# Editing a Minibinder Against a BIG2 Domain-Containing Protein

A tyrosine on a β-strand marks the binding site on our target, a BIG2 domain-containing protein from Nitrospina sp. The site also includes neighboring strands and a leucine-rich helix. The binder has 89 residues in three helices. All structures and outcomes here are computed, not measured, and may be mistaken.

Target sequence: MSLNNKIKLKYQKIIRYKAWLLCLLSATLILSCTDDIDNGGAALLGPSFGLSVIPQNTTILKAGAQIFTATGGVAPYTFYIANTSKGTSLGTMVPATGVFTGVEALGAAPAGTATVTAVDSTGVTGTTTITVLPTILIATPGSGIITEPADLAITATLLSGSALITCSVSRDDSSGTTTIPTVAVAAAICTVTASAVPASGTEDFTVTLTDSINGDYATAKVTLGTP

Starting binder: SMSKKEKKEKKFQKRLKKLIKNLKKTLPVVEALMDEIADDLDDPYYAELWDELSRYRAKIMFIFEKPTPAAVKNIAKLAMELKKVLMKS

Predicted complex (target, then binder):
């Protein structure tokens, strides 16, 4: 199926769902247009302005948590989360308390943005967003050269927070003969120690830094010898 | 015989039952439309539509949790706001 046909089918679905939803909303309006169902007596303007959700438009890391609260309206409040903007659950909401917990994954955690909606005891609503970021691990430097036996420090940085780092090193080309450097980790620093370098030319090695809490990793290239 | 208040309550409960039946049909359509537009939220129209769909979805879910007169308060207002956004195209 061509890209143009996929786009055409998507917009046809949207049009069909909008038409179907319009019919269902009309039925709702008919069922709710009598004095037997209280429409609030309020103006039909501004349900988006009746209830404030705090914090507004916040960001957390995967496996993080955020407490939402609401102001305005009539307590108590109930909190809902929409399916994610990409159809993937970003975490769980405790409706009665507003505690959102991002997915704690063995493996990849989803990232993205979700909508949080608070509803008061009378049905007045307010919305906000939460963005869940992937953990991003950065190795600094991303490459280095060791021309004589020495150490090279590679620092792991998370975009936020601290990491519990482990390190490993591997030879890039199995035909190489120079002793593989050793690694030692202290805090977020992976120290690569070369006991030898090639007599001529170079040999490349990959250092892998892993956040042992969530499985994110970064790599750095270490070149032994004179380029 | 039933009092005036009892007749009014019985009529309300019958309408509430019909409303909830309609909302059970509505929820999957709201969710399906949200799924179709989820990747296009950089467009201001779809962002606004997503927000109104999210509000309406949450209201429906709230009513399912507590199907009471208080829970259905303001449903017409939310339905009208969503209808307005749907018709903007």
């Amino acid at each position: 199926m061509s890209l143009n046909n996929k786009i055409k089918l998507k917009y046809q679905k949207i049009i069909r769902y909008k038409a179907w939803l319009l019919c269902l909303l009309s039925a709702t309006l008919i069922l709710s247009c009598t004095d037997d169902i209280d429409n609030g007596g309020a103006a039909l303007l501004g349900p988006s302005f009746g209830l404030s959700v705090i914090p507004q438009n916040t960001t957390i890391l995967k496996a993080g948590a955020q407490i939402f609260t609401a102001t305005g309206g009539v307590a108590p409040y109930t909190f809902y989360i929409a399916n994610t903007s990409k159809g993937t659950s970003l975490g769980t909401m405790v409706p009665a308390t507003g505690v959102f917990t991002g997915v704690e994954a063995l493996g990849a955690a989803p990232a993205g943005t979700a909508t949080v909606t608070a509803v008061d005891s009378t049905g007045v609503t307010g919305t906000t967003t939460i963005t869940v970021l992937p953990t991003i691990l950065i190795a600094t430097p991303g490459s280095g050269i060791i021309t004589e036996p020495a150490d090279l420090a590679i620092t792991a940085t998370l975009l936020s927070g601290s990491a519990l780092i482990t390190c490993s090193v591997s030879r890039d080309d199995s035909s190489g003969t120079t002793t593989i450097p050793t690694v030692a980790v202290a805090a977020a620093i992976c120290t690569v120690t070369a006991s030898a370098v090639p007599a001529s030319g170079t040999e490349d090695f990959t250092v892998t830094l892993t956040d042992s809490i969530n499985g994110d990793y970064a790599t750095a290239k270490v070149t032994l010898g004179t380029p | 015989s039933m009092s005036k208040k009892e007749k009014k309550e019985k009529k309300f409960q019958k309408r509430l039952k019909k409303l909830i039946k309609n909302l059970k049909k509505t929820l999957p359509v709201v969710e399906a439309l949200m799924d179709e537009i989820a990747d296009d939220l950089d467009d201001p129209y779809y962002a606004e539509l997503w927000d109104e769909l999210s509000r309406y979805r949450a209201k429906i879910m709230f009513i399912f949790e507590k199907p009471t007169p208080a829970a259905v308060k303001n449903i017409a207002k939310l339905a009208m706001e969503l209808k307005k956004v749907l018709m903007k195209s």

Residues belong to the binder unless marked as the target's.

## 1. K8H+N22F+W50N

Q: Is K8H+N22F+W50N predicted to bind more strongly or more weakly than the starting design?

A: More weakly. In helix 1, F22 trades hydrogen bonds to target T28 and the L24 backbone for packing against target A27 and L31, and L19 loses its contacts. In helix 2, N50 still bonds to target T115 but lacks tryptophan's reach to target A82 and T84. Position 8 has no lasting contact either way.

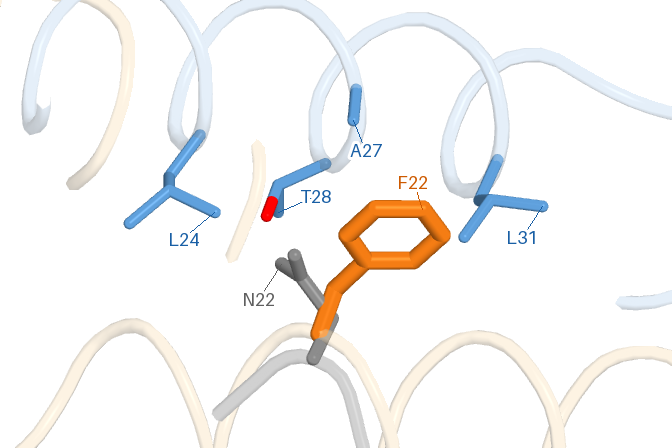
N22F beside target L24, A27, T28 and L31, with the old side chain gray, the new one orange and target residues blue. Dashes in these pictures mark polar contacts in a single prediction; the text goes by what most predictions agree on, which may be fewer bonds.

## 2. R15V+V30Q+L33V

Q: Is R15V+V30Q+L33V predicted to improve on the starting design?

A: No, it is a large step backward, with no reliable placement on the target. Valine cannot reproduce R15's hydrogen bonds to target T34 and the L31 backbone. V30Q makes a contact with target L21 polar, and L33V shortens a side chain resting on target I14, Y17 and K18. Any of these could contribute.

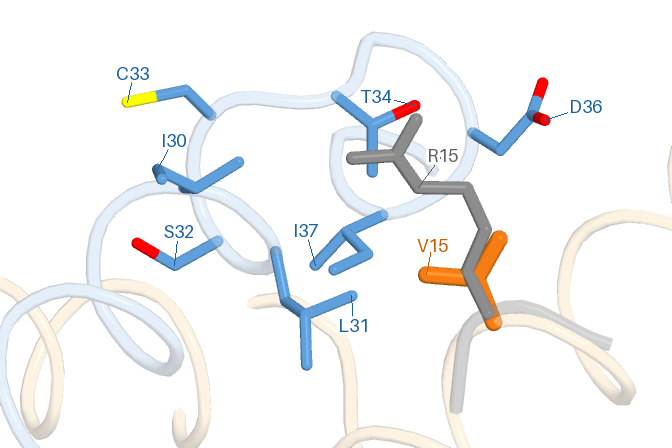
R15V near target L31, T34, D36 and I37.

## 3. L19E+K77Q

Q: Does L19E+K77Q retain less predicted affinity than the starting design?

A: Yes, it retains less. E19 loses target T28 and puts a charge against target L31, probably a poor match. In helix 3, Q77 exchanges packing on target A43 for a hydrogen bond to target S48.

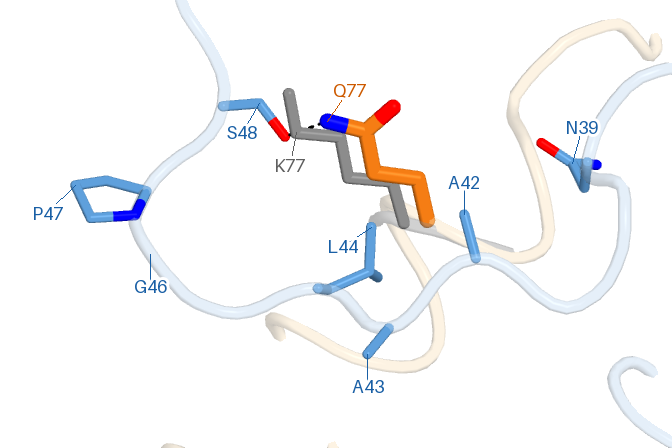
K77Q near target A43, L44 and S48.

## 4. F62Y+I75D+E81K

Q: How would F62Y+I75D+E81K change the interaction?

A: It is predicted to strengthen it, and all three edits carry forward. In helix 2, Y62 preserves the ring's contacts with target T78, Y80 and V119 and the backbone bond to target Y80. In helix 3, D75 leaves target T28 to hydrogen-bond with target S32, while position 81 loses only glancing contacts. Elsewhere, A38 reaches target T84 and N74 bonds to the target T122 backbone. No single edit can be credited.

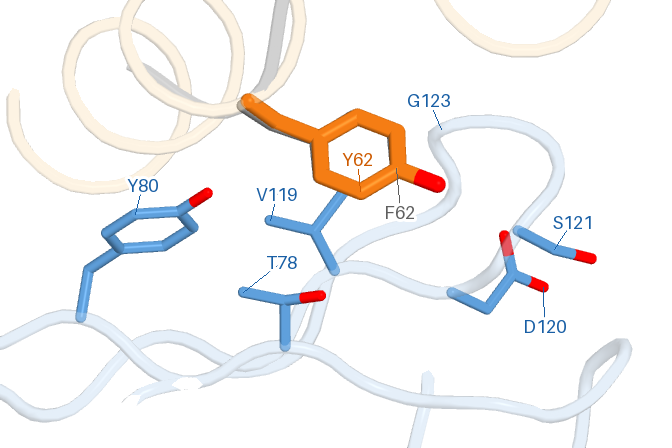
F62Y beside target T78, Y80 and V119.

## 5. Y62F+K81E

Q: Does Y62F+K81E retain, exceed or fall short of the predicted binding of the best design so far?

A: It falls short. Without the hydroxyl, the ring keeps target V119 but leaves target T78 and Y80 for D120, S121 and G123. Position 81 has no steady partner in either form, so Y62F seems the likelier cause.

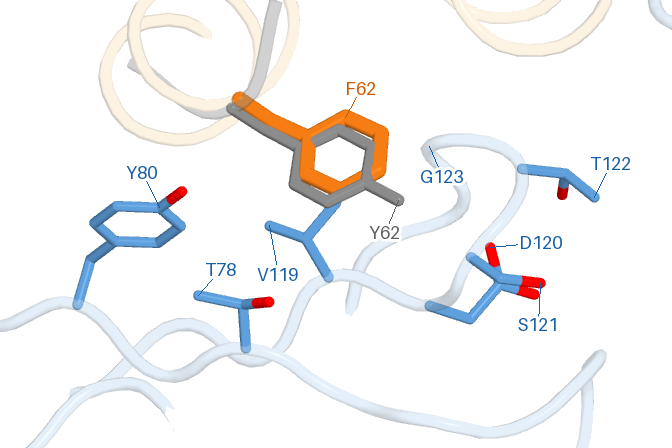
Y62F near target Y80, V119 and S121.

## 6. K59L+Y62F

Q: Is K59L+Y62F expected to be a stronger or weaker binder than the best design so far?

A: A much weaker one. K59 lay against target G123, and Y62 against target T78, Y80 and V119. The edits remove a charge and a hydroxyl from helix 2, but the resulting complex is too uncertain to explain the drop.

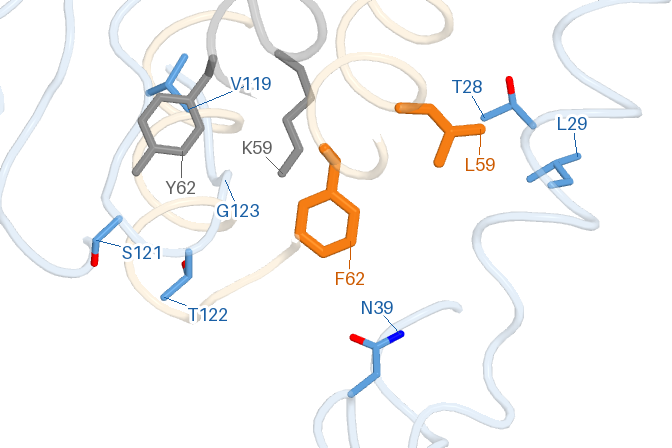
Y62F and K59L laid onto the earlier pose, near target V119, S121 and G123.

## 7. K59L+Y62F+K81E

Q: Is K59L+Y62F+K81E a predicted improvement on the best design so far?

A: No, it is far behind, again without a dependable pose. Reversing the charge at position 81, which had no steady target contact, does not rescue the previous pair.

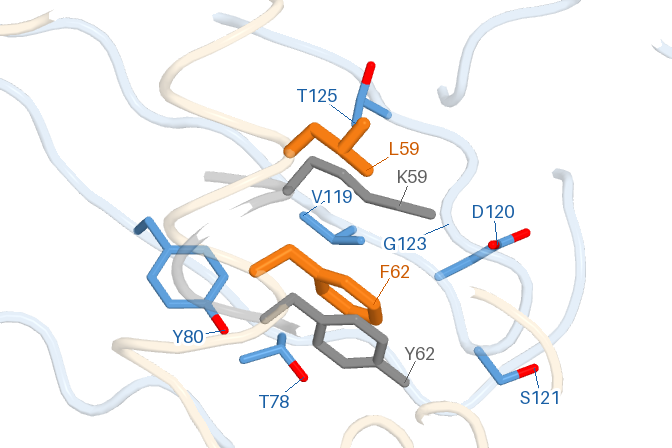
Y62F and K59L laid onto the earlier pose, near target Y80, V119 and G123.

## 8. K8Q+D51H+L82Y

Q: Does K8Q+D51H+L82Y retain less computed affinity than the best design so far?

A: Yes, far less. K8 formed a salt bridge with target D38, D51 bonded to target T127, and L82 rested on target L25. Lost charges or crowding by the tyrosine could be responsible, but no trustworthy pose emerges to tell.

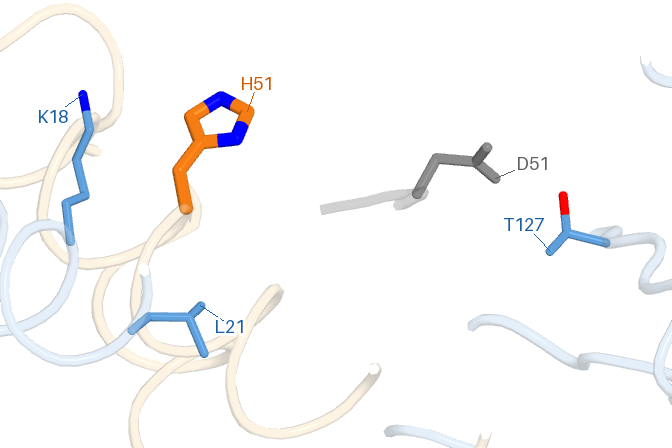
D51H laid onto the earlier pose, with target K18, L21 and T127.

## 9. Y62F+D75I

Q: How would Y62F+D75I change the interaction?

A: It is predicted to weaken it greatly. F62 again leaves target T78 and Y80, suggesting that the hydroxyl helps seat the ring. I75 gives up the bond to target S32 and only grazes target T28, while W50 loses target A82 and N83.

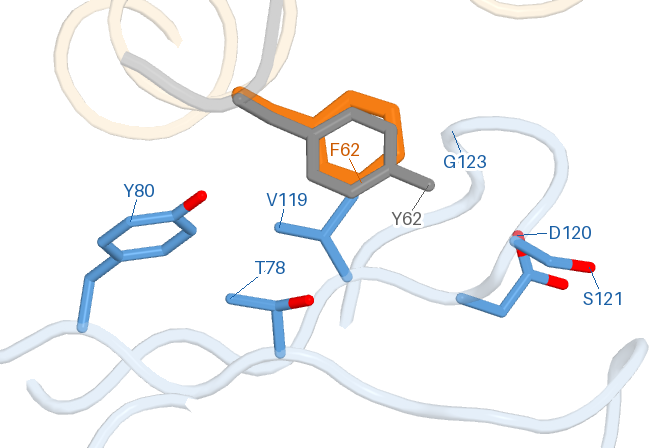
Y62F beside target T78, Y80, V119 and S121.

## 10. R15K+W50Y+S54V

Q: Does R15K+W50Y+S54V match, exceed or fall short of the best design so far in modelled binding?

A: It falls far short. W50 covered target A82, N83 and T84 and bonded to target T115, whereas the smaller Y50 merely brushes target N83. V54 loses target T115, and K15 trades a salt bridge with target D35 for contact with target T34.

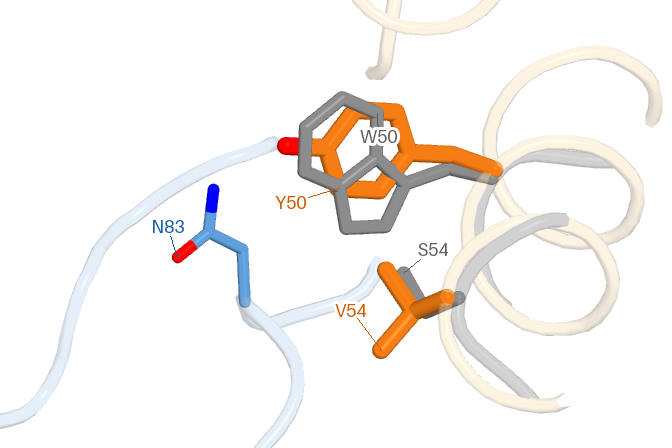
W50Y and S54V with target N83, the old binder laid onto the new pose.

## 11. W50Y+D75L

Q: Is W50Y+D75L predicted to be stronger or weaker than the best design so far?

A: Much weaker. The binder shifts, and Y50 finds no lasting partner. L75 swaps the bond to target S32 for packing against target T28. Together with design 10, this suggests that tyrosine cannot replace tryptophan's broad ring here.

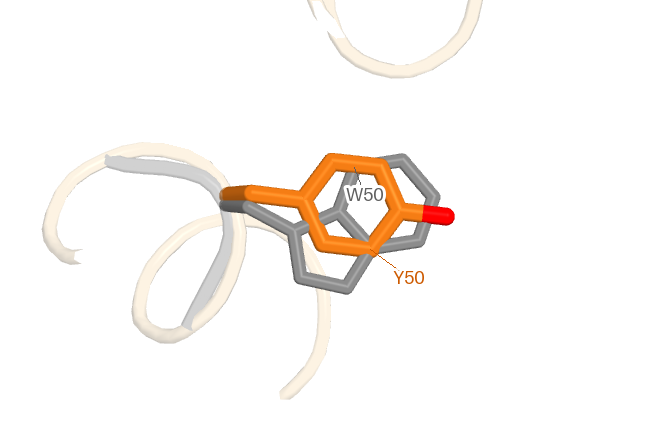
W50Y, the old binder laid onto the new pose, with no target residue close enough to draw.

## 12. E36Q+R57W+Y62V

Q: Is E36Q+R57W+Y62V expected to improve on the best design so far?

A: No, it is a large step backward. Neutral Q36 stays against the target helix but loses the salt bridge to target K13. W57 trades a bond to the target I81 backbone for packing on target I81 and A82. The smaller V62 loses target T78 and the backbone bond to target Y80.

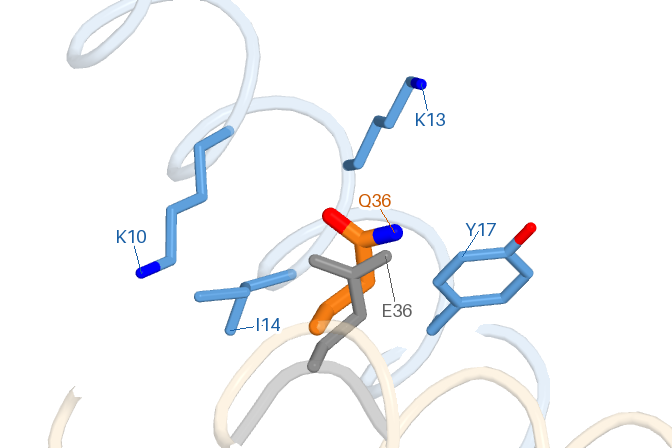
E36Q beside target K10, K13, I14 and Y17.

## 13. D35Y+S89D

Q: Does D35Y+S89D hold less predicted affinity than the best design so far?

A: Yes, far less. In helix 1, D35 lay against target K86, a plausible charge match. Y35 instead meets target A65 and I67 in a shifted pose, and W50 loses target A82 and N83. At the binder's end, D89 turns a hydrogen bond with target K18 into a salt bridge.

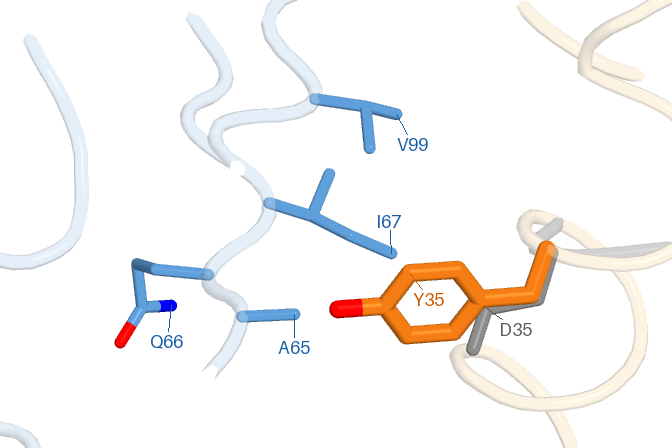
D35Y near target A65 and I67, the old binder laid onto the new pose.

## 14. D35L+Y45W

Q: What would D35L+Y45W do to the interaction?

A: It is predicted to weaken it sharply. L35 leaves target K86 and only skims target G87, while W45 in helix 2 loses tyrosine's hydrogen bond to target K18. Both hydrophobic replacements of D35 accompany large losses, though neither is tested alone.

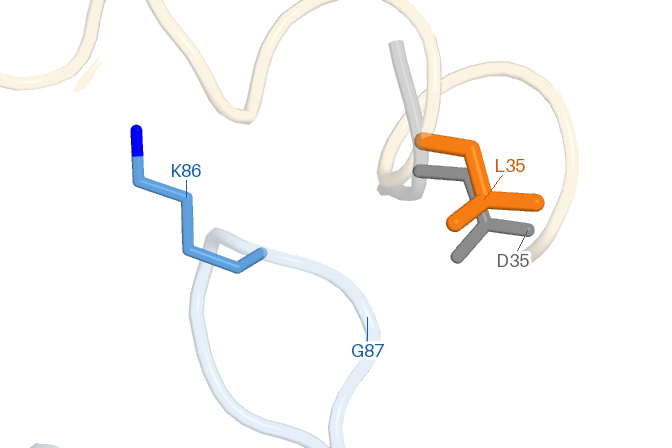
D35L near target K86 and G87.

## 15. A38H+K77S+A79I

Q: Does A38H+K77S+A79I retain, exceed or fall short of the computed binding of the best design so far?

A: It falls short. I79 adds target L25 and T28 to its contact with target L29, but neighboring M80 loses that leucine, perhaps through crowding. H38 moves from target T84 to S85 and K86, and S77 loses lysine's faint contacts.

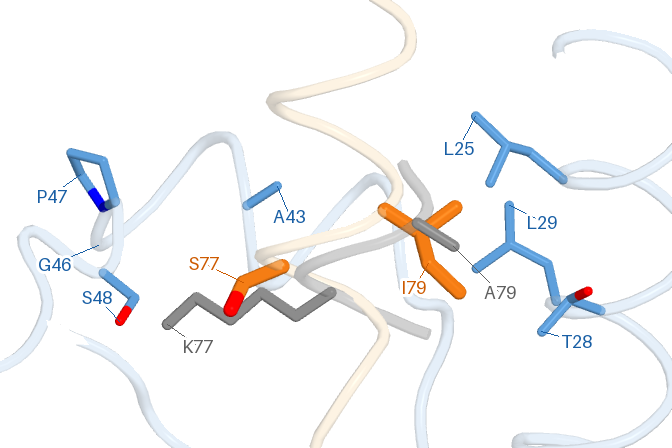
A79I and K77S near target L25, T28, L29 and A43.

## 16. K59L+D75I

Q: Is K59L+D75I predicted to be stronger or weaker than the best design so far?

A: Stronger, and both edits carry forward. L59 rests on target G123 as lysine did, and I75 gives up target S32 for a light touch on target T28. These contacts explain little, but Y56 gains a hydrogen bond to target T28, and A71 a backbone bond to target T122. Shedding two charges may help the surfaces settle together. Each edit fared poorly alongside Y62F, so context appears to matter.

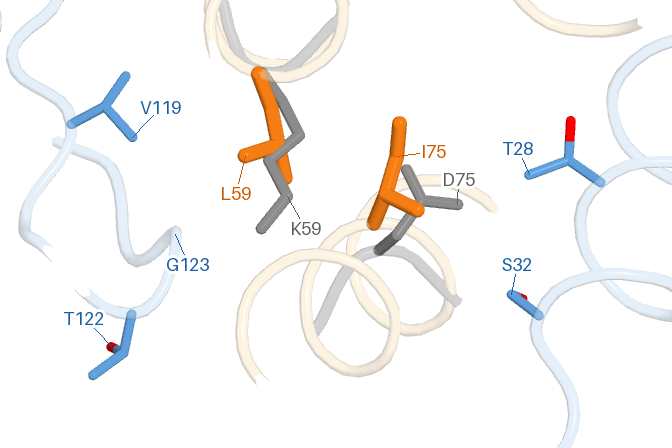
K59L and D75I near target T28, S32, T122 and G123.

## 17. D51L+V72N

Q: Is D51L+V72N a predicted improvement on the best design so far?

A: No, it is roughly equal, and neither edit is kept. L51 replaces a hydrogen bond to target T127 with packing, suggesting that the bond is dispensable. In helix 3, N72 touches target S32 more lightly than valine did.

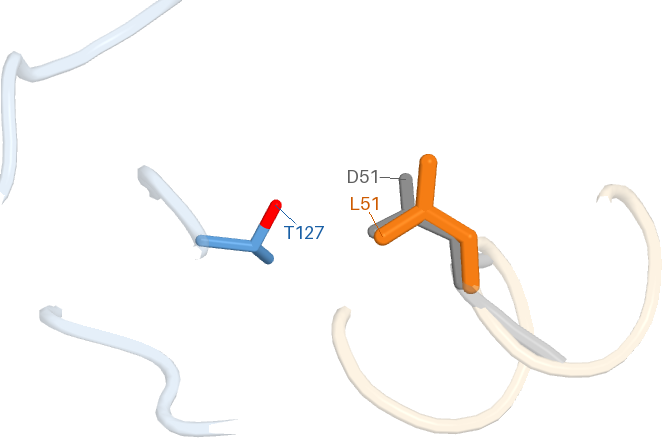
D51L beside target T127.

## What this target wants

Design 16 is the best overall, with far better predicted binding than the start and a confidently modelled interface. Its net edits are K59L+F62Y+E81K, since position 75 returns to isoleucine.

Final binder: SMSKKEKKEKKFQKRLKKLIKNLKKTLPVVEALMDEIADDLDDPYYAELWDELSRYRALIMYIFEKPTPAAVKNIAKLAMKLKKVLMKS

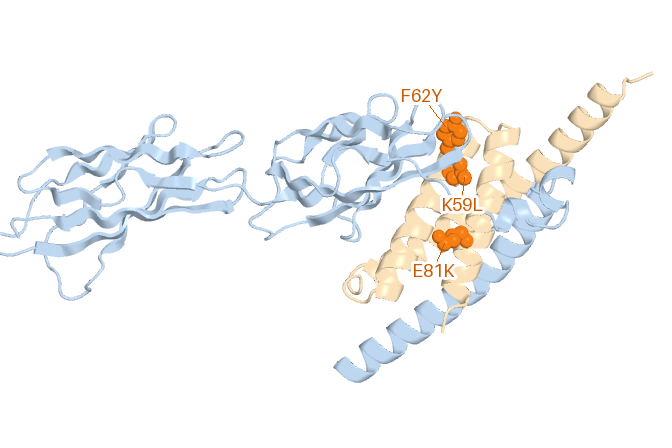
The final complex, with the target pale blue, the binder pale orange and side chains that differ from the start as orange spheres.

On the target's strands, the predictions favor two aromatic anchors. Y62 lies against target T78, Y80 and V119 and, in the final design, also bonds to the target S121 backbone. W50 covers target A82 through T84 and bonds to target T115.

Along the target's helix, they favor nonpolar side chains at L19, V30, L33 and L82, bordered by polar partners: N22 for target T28, E36 for target K13 and Y45 for target K18. They also favor keeping D35 near target K86, and pairing L59 with I75 when Y62 is present.

Because the edits come in groups, each preference is an inference. The predictions argue against shrinking either anchor, removing Y62's hydroxyl, making the nonpolar helix contacts polar, or replacing N22 or D35 with bulky hydrophobic residues.